The starting design is a helical minibinder of 94 residues that lays its first and third helices against strands and loops of its target, aspartate ammonia-lyase. All structures and binding effects described here are computed, and none has been measured at the bench.

Target sequence: MKTPQWIKKLGGHAGELYVAAELSKRGISNSLLTENFSHDDILAGNKDGTELCYIQVKSCHPDLSHAFILKESEEGWVNAPDNQFVVFVWLGSPKKSESPRFWIATKKEVGEACIRQYHGTKNWERRLTMEKGLNPAWENNWDVFKKYMP

Starting binder: HRRPRRESLDEPDGEALKDALLELVNTINNPKSTLADVDAAVDRLMDVVEETGAPTEALRDLVGVAEMMGSNPRLAPIRARFKRRLLAEIARGQ

Co-folded model of the target and the binder:
Amino acid sequence: MKTPQWIKKLGGHAGELYVAAELSKRGISNSLLTENFSHDDILAGNKDGTELCYIQVKSCHPDLSHAFILKESEEGWVNAPDNQFVVFVWLGSPKKSESPRFWIATKKEVGEACIRQYHGTKNWERRLTMEKGLNPAWENNWDVFKKYMP
Amino acid sequence: HRRPRRESLDEPDGEALKDALLELVNTINNPKSTLADVDAAVDRLMDVVEETGAPTEALRDLVGVAEMMGSNPRLAPIRARFKRRLLAEIARGQ
């Protein structure tokens, strides 16, 4: 079943809100950027605004899909600045009262994973799941944001 | 001159706005940057805002960014000017 675009947008919004809440709980300043800049981005930083980072949120709604989608162009993230991150959010099913789950990586790490696992494959095969592709060490690894905490 | 305010941006204009924002972020993070460098990056971002006709929602996102520039006294005049320009752009579209 093809997922309608409006459902994808709501899932992205939900993921951004969950990530913003987790950042806020840790004292990390953050501003959600609506899709006008790019889909599902957050600008975050330390209290003084002297260390800023850029976070892309990738969401998965388990009632619609079980995979995070990667693109061939994301192999280029191996060259990304060190202050750019990805948070993968498994939203959980509201039907099952599931809580969200998070995997945190640098863009460089995701780019490396894209190359290692998917170089030369077609875009529709570029999928990360909890069972395959998502690095377990990324789960709940909020400590990568340590320099932005008070 | 400047483009009328739009309801949304197409992908190239959204990427241009994001690129200008990332230039500002990288300038702030660079310990060698002067206040003039940061101010120039704000000016370039505002040029892109005007050239693309950035929607009010995007301008409000950028107000949040300006507020994140923190309480650093060295950046306070730049933050204040940036925020005032954004609010003026929002008001112009009404």

The binder's Leu17, Lys18, Leu21, Ala58, Asp61 and Leu62 gather around Phe37, in a loop of the target. Further along, its Val25, Val65 and Met68 meet target Leu43, on a strand. Polar links join binder Lys18 to target Asp41, binder Asn29 to the backbone of target Leu52, and binder Asp61 to target Thr34. Every substitution below is made in the binder, on the running best.

## Position 75

What happens if leucine 75, in helix 4 and without steady target contact, changes to glutamine?

Predicted binding is much weaker, and the starting design stays. The mutant cannot be placed reliably on the target. Interface contacts do not explain this, though the leucine may help hold the binder's own helices together.

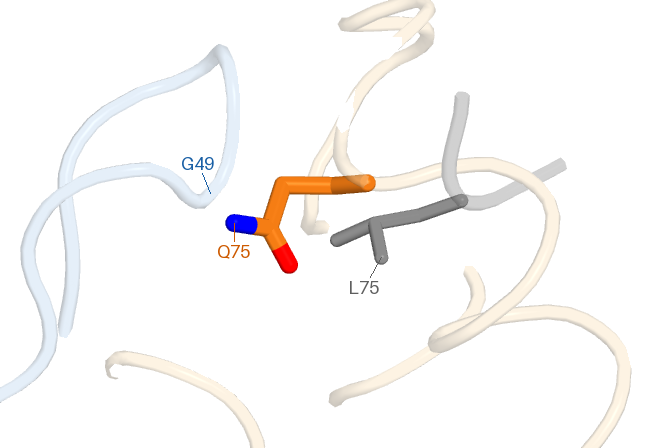
Leucine 75 to glutamine, with the old side chain gray, the new one orange and target Gly49 blue. Only one of the repeated predictions is pictured each time, with dashes for its possible hydrogen bonds; the text follows the consensus of the predictions, so the two can differ.

## Along helix 1

Lys18 pairs with target Asp41 and touches target Phe37 and Tyr54, Asn26 grazes target Asn83, and Asn29 hydrogen-bonds to target Leu52. What comes of changing lysine 18 to asparagine, asparagine 26 to histidine and asparagine 29 to leucine?

The set is predicted to be harmful and is dropped. Asn18 touches only target His39, His26 has no steady partner, and Leu29 lies against target Glu51 and Leu52 without the hydrogen bond. Losing the salt bridge and that bond is a plausible cost, although the effects cannot be separated.

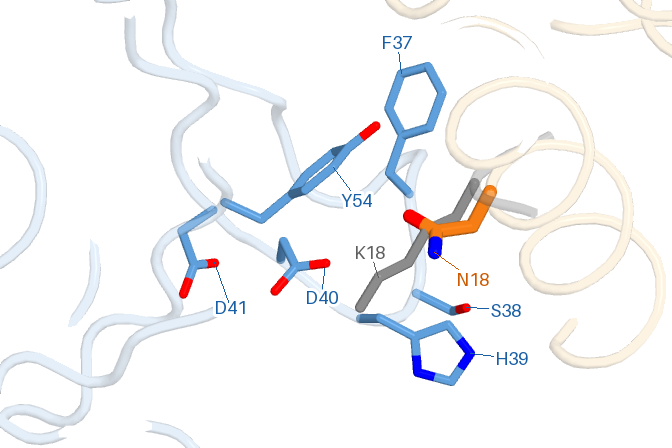
Lysine 18 to asparagine, with target Phe37, His39, Asp41 and Tyr54.

## Position 68

Met68, in helix 3, rests on target Ser29, Asn30, Leu43 and Ala44. How does methionine 68 to leucine fare?

Predicted binding is stronger, and this mutant becomes the running best. Leu68 covers nearly the same patch, touching target Ser31 in place of Ala44. Leucine is similarly hydrophobic but less flexible, so it may give up less freedom on settling against these strands.

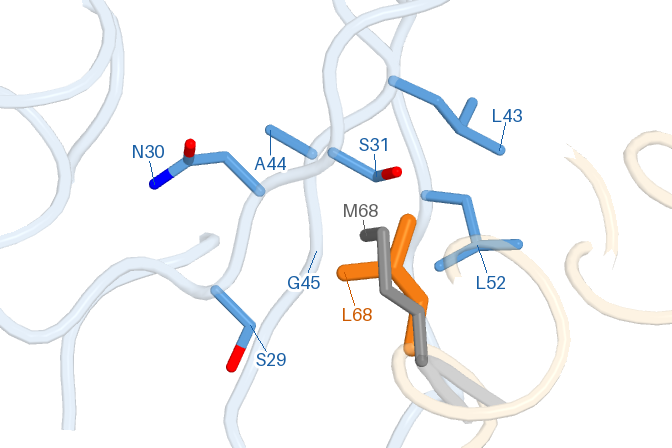
Methionine 68 to leucine, with target Ser29, Asn30, Ser31, Leu43 and Ala44.

## An isomer at 62

Leu62, also in helix 3, leans on target Phe37. Does changing leucine 62 to isoleucine matter?

The substitution is predicted to be very harmful, so leucine stays. No dependable bound arrangement emerges. Both side chains are equally large and hydrophobic, which points to shape: isoleucine branches next to the backbone and may fit poorly in this helix or beside the aromatic ring.

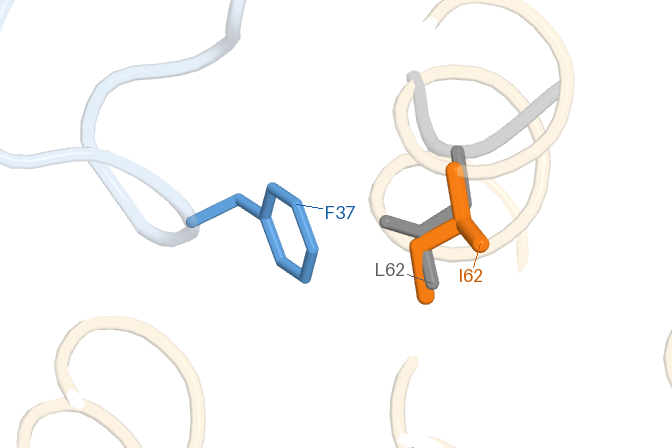
Leucine 62 to isoleucine, with target Phe37.

## Two lysines and a glycine

In helix 1, Glu15 brushes target His39 and Leu17 contacts target Phe37, while the binder's loop residue Asn72 skims target Asp48 and Thr50. What follows from glutamate 15 to lysine, leucine 17 to lysine and asparagine 72 to glycine?

This mutant has weaker predicted binding and is set aside. Lys15 has no steady contact, Lys17 still reaches target Phe37, and Gly72 grazes target Asp48. Lysine may be a poorer neighbour for the ring, or glycine may loosen the loop, but neither is tested alone.

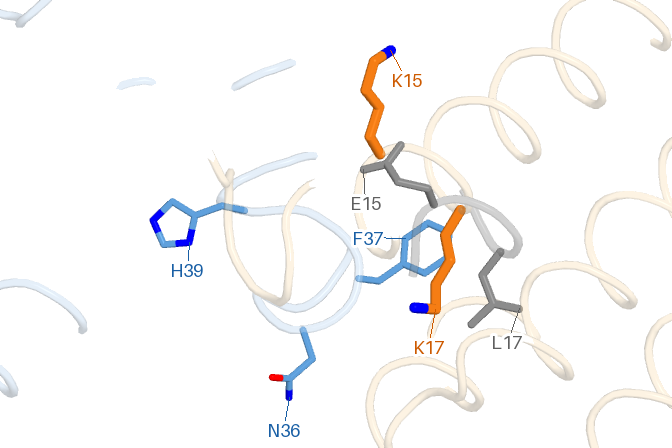
Leucine 17 to lysine and glutamate 15 to lysine, with target Asn36, Phe37 and His39.

## Around the rim

Glu15 lightly touches target His39, and Ser71, at the end of helix 3, skims target Lys47 and Asp48. Pro73 and Arg79, in helix 4, have no steady target partners. What about glutamate 15 to arginine, serine 71 to alanine, proline 73 to glutamate and arginine 79 to alanine?

Together they are predicted to be helpful, and all four enter the running best. Ala71 brushes target Lys47, Asp48 and Gly49, and the others make no lasting contact. The contacts offer no clear explanation, and no single substitution can take the credit.

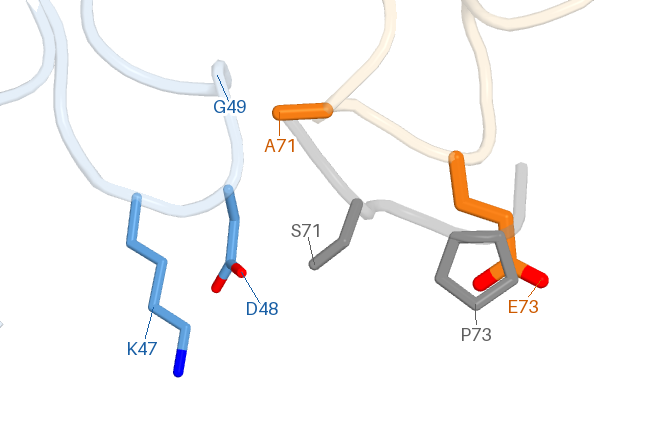
Serine 71 to alanine and proline 73 to glutamate, with target Lys47, Asp48 and Gly49.

## Along helix 3

Ala58 and Leu62 flank target Phe37, and Leu68 covers the patch around target Leu43. What is the effect of alanine 58 to serine, leucine 62 to isoleucine and leucine 68 to valine?

Predicted binding is far weaker, and none is kept. The mutant finds no trustworthy position on the target. Ile62 has already had this effect alone and may be enough here, so little can be concluded about the other two.

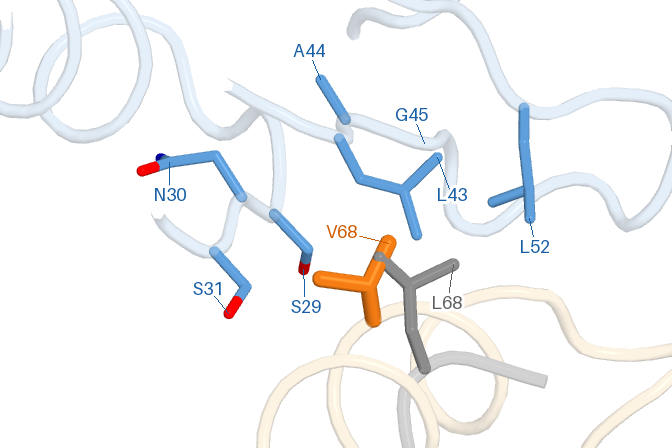
Leucine 68 to valine, with target Ser29, Asn30, Leu43 and Ala44.

## Helix 1 and two loops

Ser8 grazes target Asn36, Leu21 contacts target Leu33 and Phe37, and Val25 meets target Leu43 and Leu52. Asn72 now hydrogen-bonds to the target backbone at Asp48 and Gly49. How does the binder respond to serine 8 to asparagine, leucine 21 to valine, valine 25 to tyrosine and asparagine 72 to tyrosine?

The combination is predicted to be very harmful and is discarded. The modelled complex is too uncertain to show new contacts. Tyrosine might crowd the space that suits Val25, while valine at 21 might fall short of its partners.

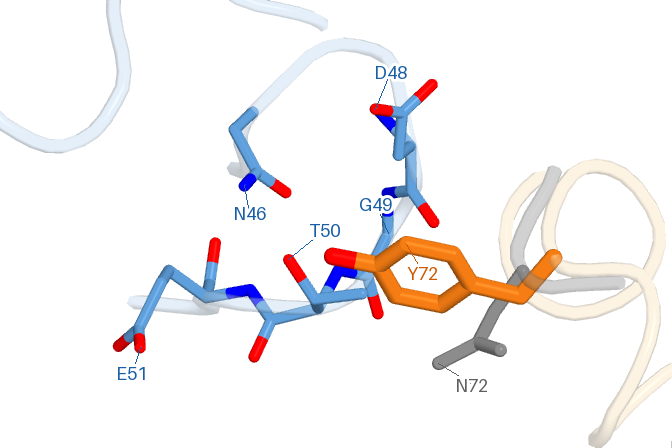
Asparagine 72 to tyrosine, laid onto the earlier design's pose, with target Asp48, Gly49 and Thr50.

## Both sides of the target loop

Lys18, Leu21 and Leu62 all touch target Phe37, Lys18 also pairs with target Asp41, and Glu57 in helix 3 rests on target Thr34. Where do lysine 18 to histidine, leucine 21 to isoleucine, glutamate 57 to arginine and leucine 62 to lysine lead?

They lead to much weaker predicted binding, leaving the running best unchanged. His18 hydrogen-bonds to target Tyr54 but forms no salt bridge, and the other new side chains only graze the target. Binder Leu17 and Asp61 also lose target Phe37, suggesting that the cluster around the ring comes apart.

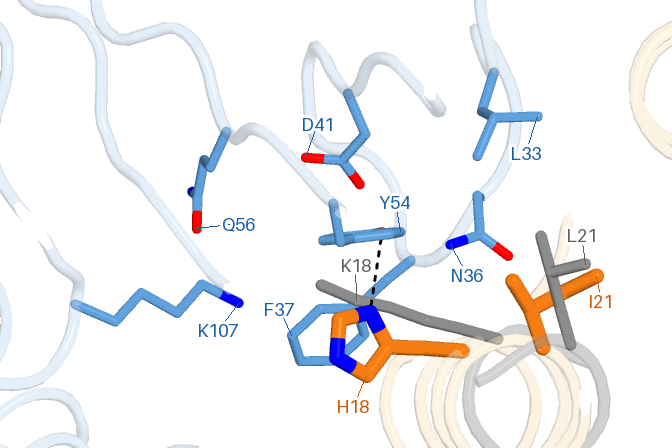
Lysine 18 to histidine and leucine 21 to isoleucine, with target Leu33, Phe37, Asp41 and Tyr54.

## Three leucines

Leu9, in a binder loop, hydrogen-bonds through its backbone to target Asn36. Leu62 meets target Phe37, and Leu68 the target's strands. What if leucine 9 goes to alanine, leucine 62 to methionine and leucine 68 to proline?

All three leucines stay, because predicted binding is much weaker. No reliable complex is obtained. Proline is a natural suspect, since it lacks the backbone hydrogen that a helix needs, but this mutant does not isolate it.

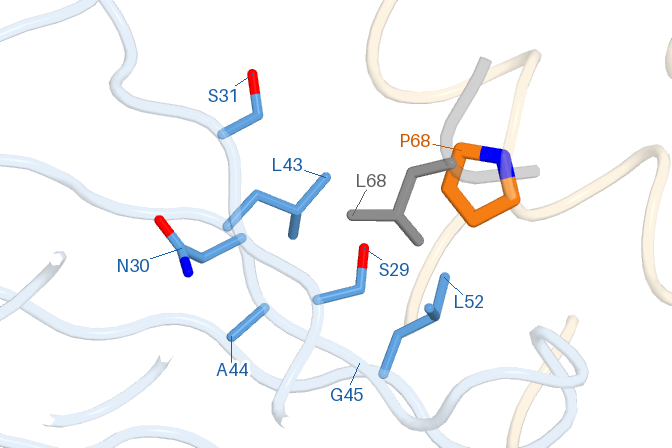
Leucine 68 to proline, with target Ser29, Asn30, Leu43 and Ala44.

## A charge at 62

Leu62 touches target Phe37, in a loop that also carries the acidic Glu35. What does leucine 62 to arginine do?

It is predicted to be harmful and is not retained. Arg62 forms a salt bridge with target Glu35, yet it leaves target Phe37, as do binder Leu17, Leu21 and Asp61. The charge pair apparently cannot repay the disturbed packing. Taken with the isoleucine result, this suggests that leucine's particular shape matters.

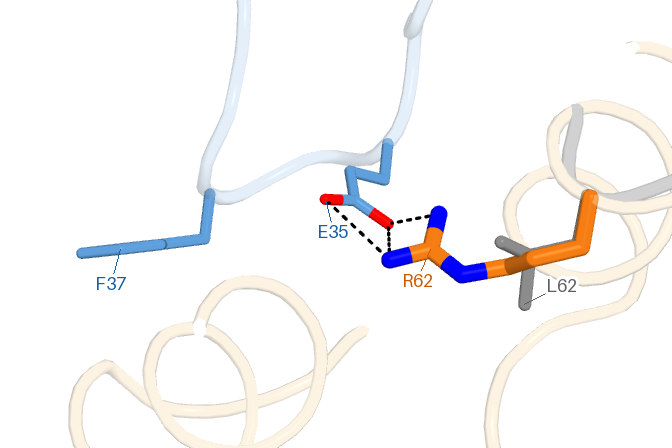
Leucine 62 to arginine, with target Glu35 and Phe37.

## Helix 2

The binder's Leu35, Val49 and Glu50 lie in helix 2, with no steady target contact. What should we expect from leucine 35 to proline, valine 49 to alanine and glutamate 50 to leucine?

Predicted binding is stronger, and the running best takes all three. The new residues make no steady contact either, and binder Leu21 even loses target Leu33, so the contacts do not explain the gain. An adjustment within the binder's fold is possible, and proline is generally tolerated near the start of a helix.

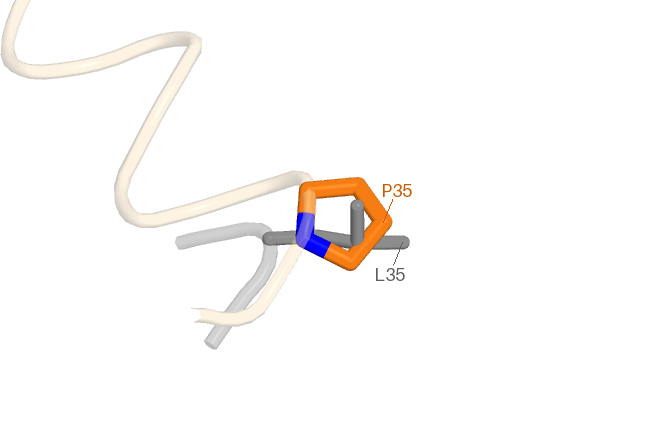
Leucine 35 to proline, with no target residue near enough to be drawn.

## The face of helix 1

Lys18 pairs with target Asp41, Leu21 contacts target Phe37, and Asn29 bonds to the backbone of target Leu52. How do lysine 18 to histidine, leucine 21 to methionine and asparagine 29 to leucine work together?

They are predicted to be strongly harmful and are left behind. The mutant's placement is uncertain. Histidine is mostly uncharged and leucine's side chain cannot hydrogen-bond, so the loss of these polar links may contribute.

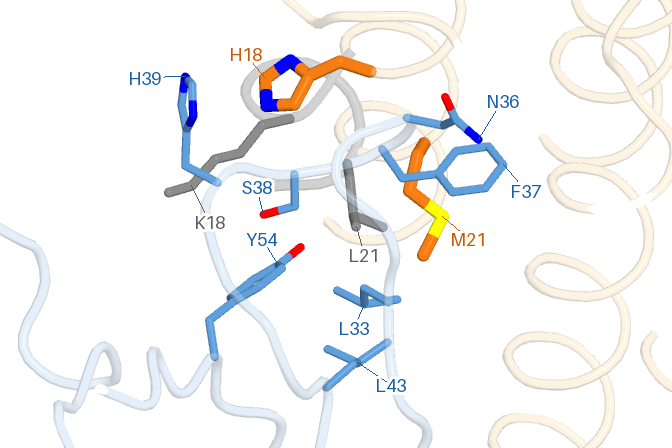
Lysine 18 to histidine and leucine 21 to methionine, with target Leu33, Phe37 and Tyr54.

## Across the interface

Val25 and Leu68 share target Leu43, while Asp61 and Asn72 hydrogen-bond to target Thr34 and Gly49 respectively. What results from valine 25 to tryptophan, aspartate 61 to valine, leucine 68 to lysine and asparagine 72 to lysine?

The running best stands, as this mutant's predicted binding is far weaker. It has no credible docked structure to inspect. Bulk at 25, lost hydrogen bonds at 61 or charge beside a hydrophobic patch could each be responsible.

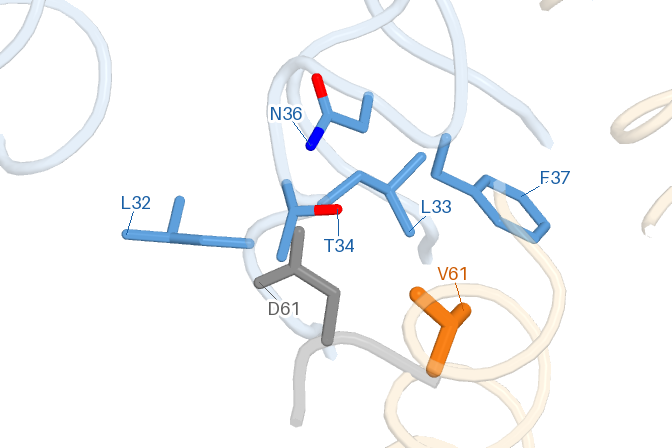
Aspartate 61 to valine, with target Leu33, Thr34 and Phe37.

## Positions 57, 61 and 71

Glu57 touches target Thr34, Asp61 hydrogen-bonds to that threonine's backbone and side chain, and Ala71 skims the target loop around Asp48. What happens with glutamate 57 to leucine, aspartate 61 to tryptophan and alanine 71 to arginine?

The set is predicted to be very harmful and is not adopted. Leu57 meets target Glu35, Trp61 bonds to the backbone of target Leu33, and Arg71 reaches target Asp48. However, the binder shifts, and its Leu17 and Leu21 leave target Phe37. The new contacts probably cannot replace that packing and the bonds to target Thr34.

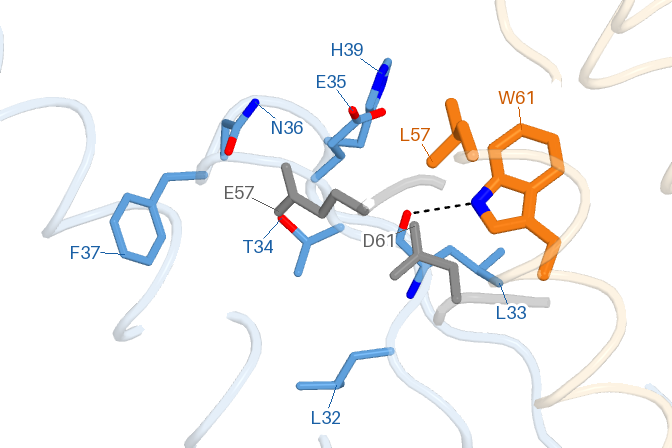
Aspartate 61 to tryptophan and glutamate 57 to leucine, with target Leu33, Thr34, Glu35 and Phe37.

## What the target wants

The best design overall is the helix 2 mutant, with far stronger predicted binding than the start. It carries Arg15, Pro35, Ala49, Leu50, Leu68, Ala71, Glu73 and Ala79.

Final binder: HRRPRRESLDEPDGRALKDALLELVNTINNPKSTPADVDAAVDRLMDVALETGAPTEALRDLVGVAELMGANERLAPIAARFKRRLLAEIARGQ

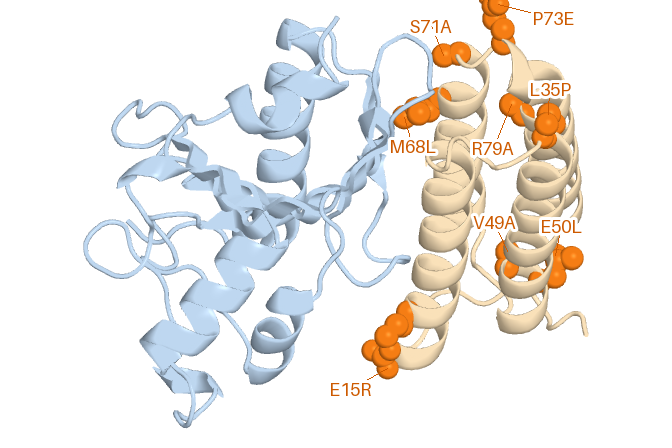
The final complex, with the target pale blue, the binder pale orange and the side chains that differ from the start as orange spheres.

The predictions favor hydrophobic side chains around target Phe37, supplied by binder Leu17, Leu21 and Leu62, with the most direct evidence for leucine at 62. Over target Leu43, Leu52 and Tyr54, the modelled interface uses the aliphatic Leu22, Val25, Ile28, Val65 and Leu68. Leucine at 68 is the only substitution predicted to help on its own, and positions 22, 28 and 65 are untested.

The favored designs also keep their polar links: binder Lys18 to target Asp41, binder Asn29 to the backbone of target Leu52, and binder Asp61 to target Thr34. Every mutant that replaces one has weaker predicted binding, though always alongside other substitutions.

The predictions argue against isoleucine or positive charge at 62 and, less directly, against large aromatics at 25 or 61 and proline within helix 3. They favor preserving the cluster around target Phe37, even over a new salt bridge, and seeking further gains at the rim and away from the interface.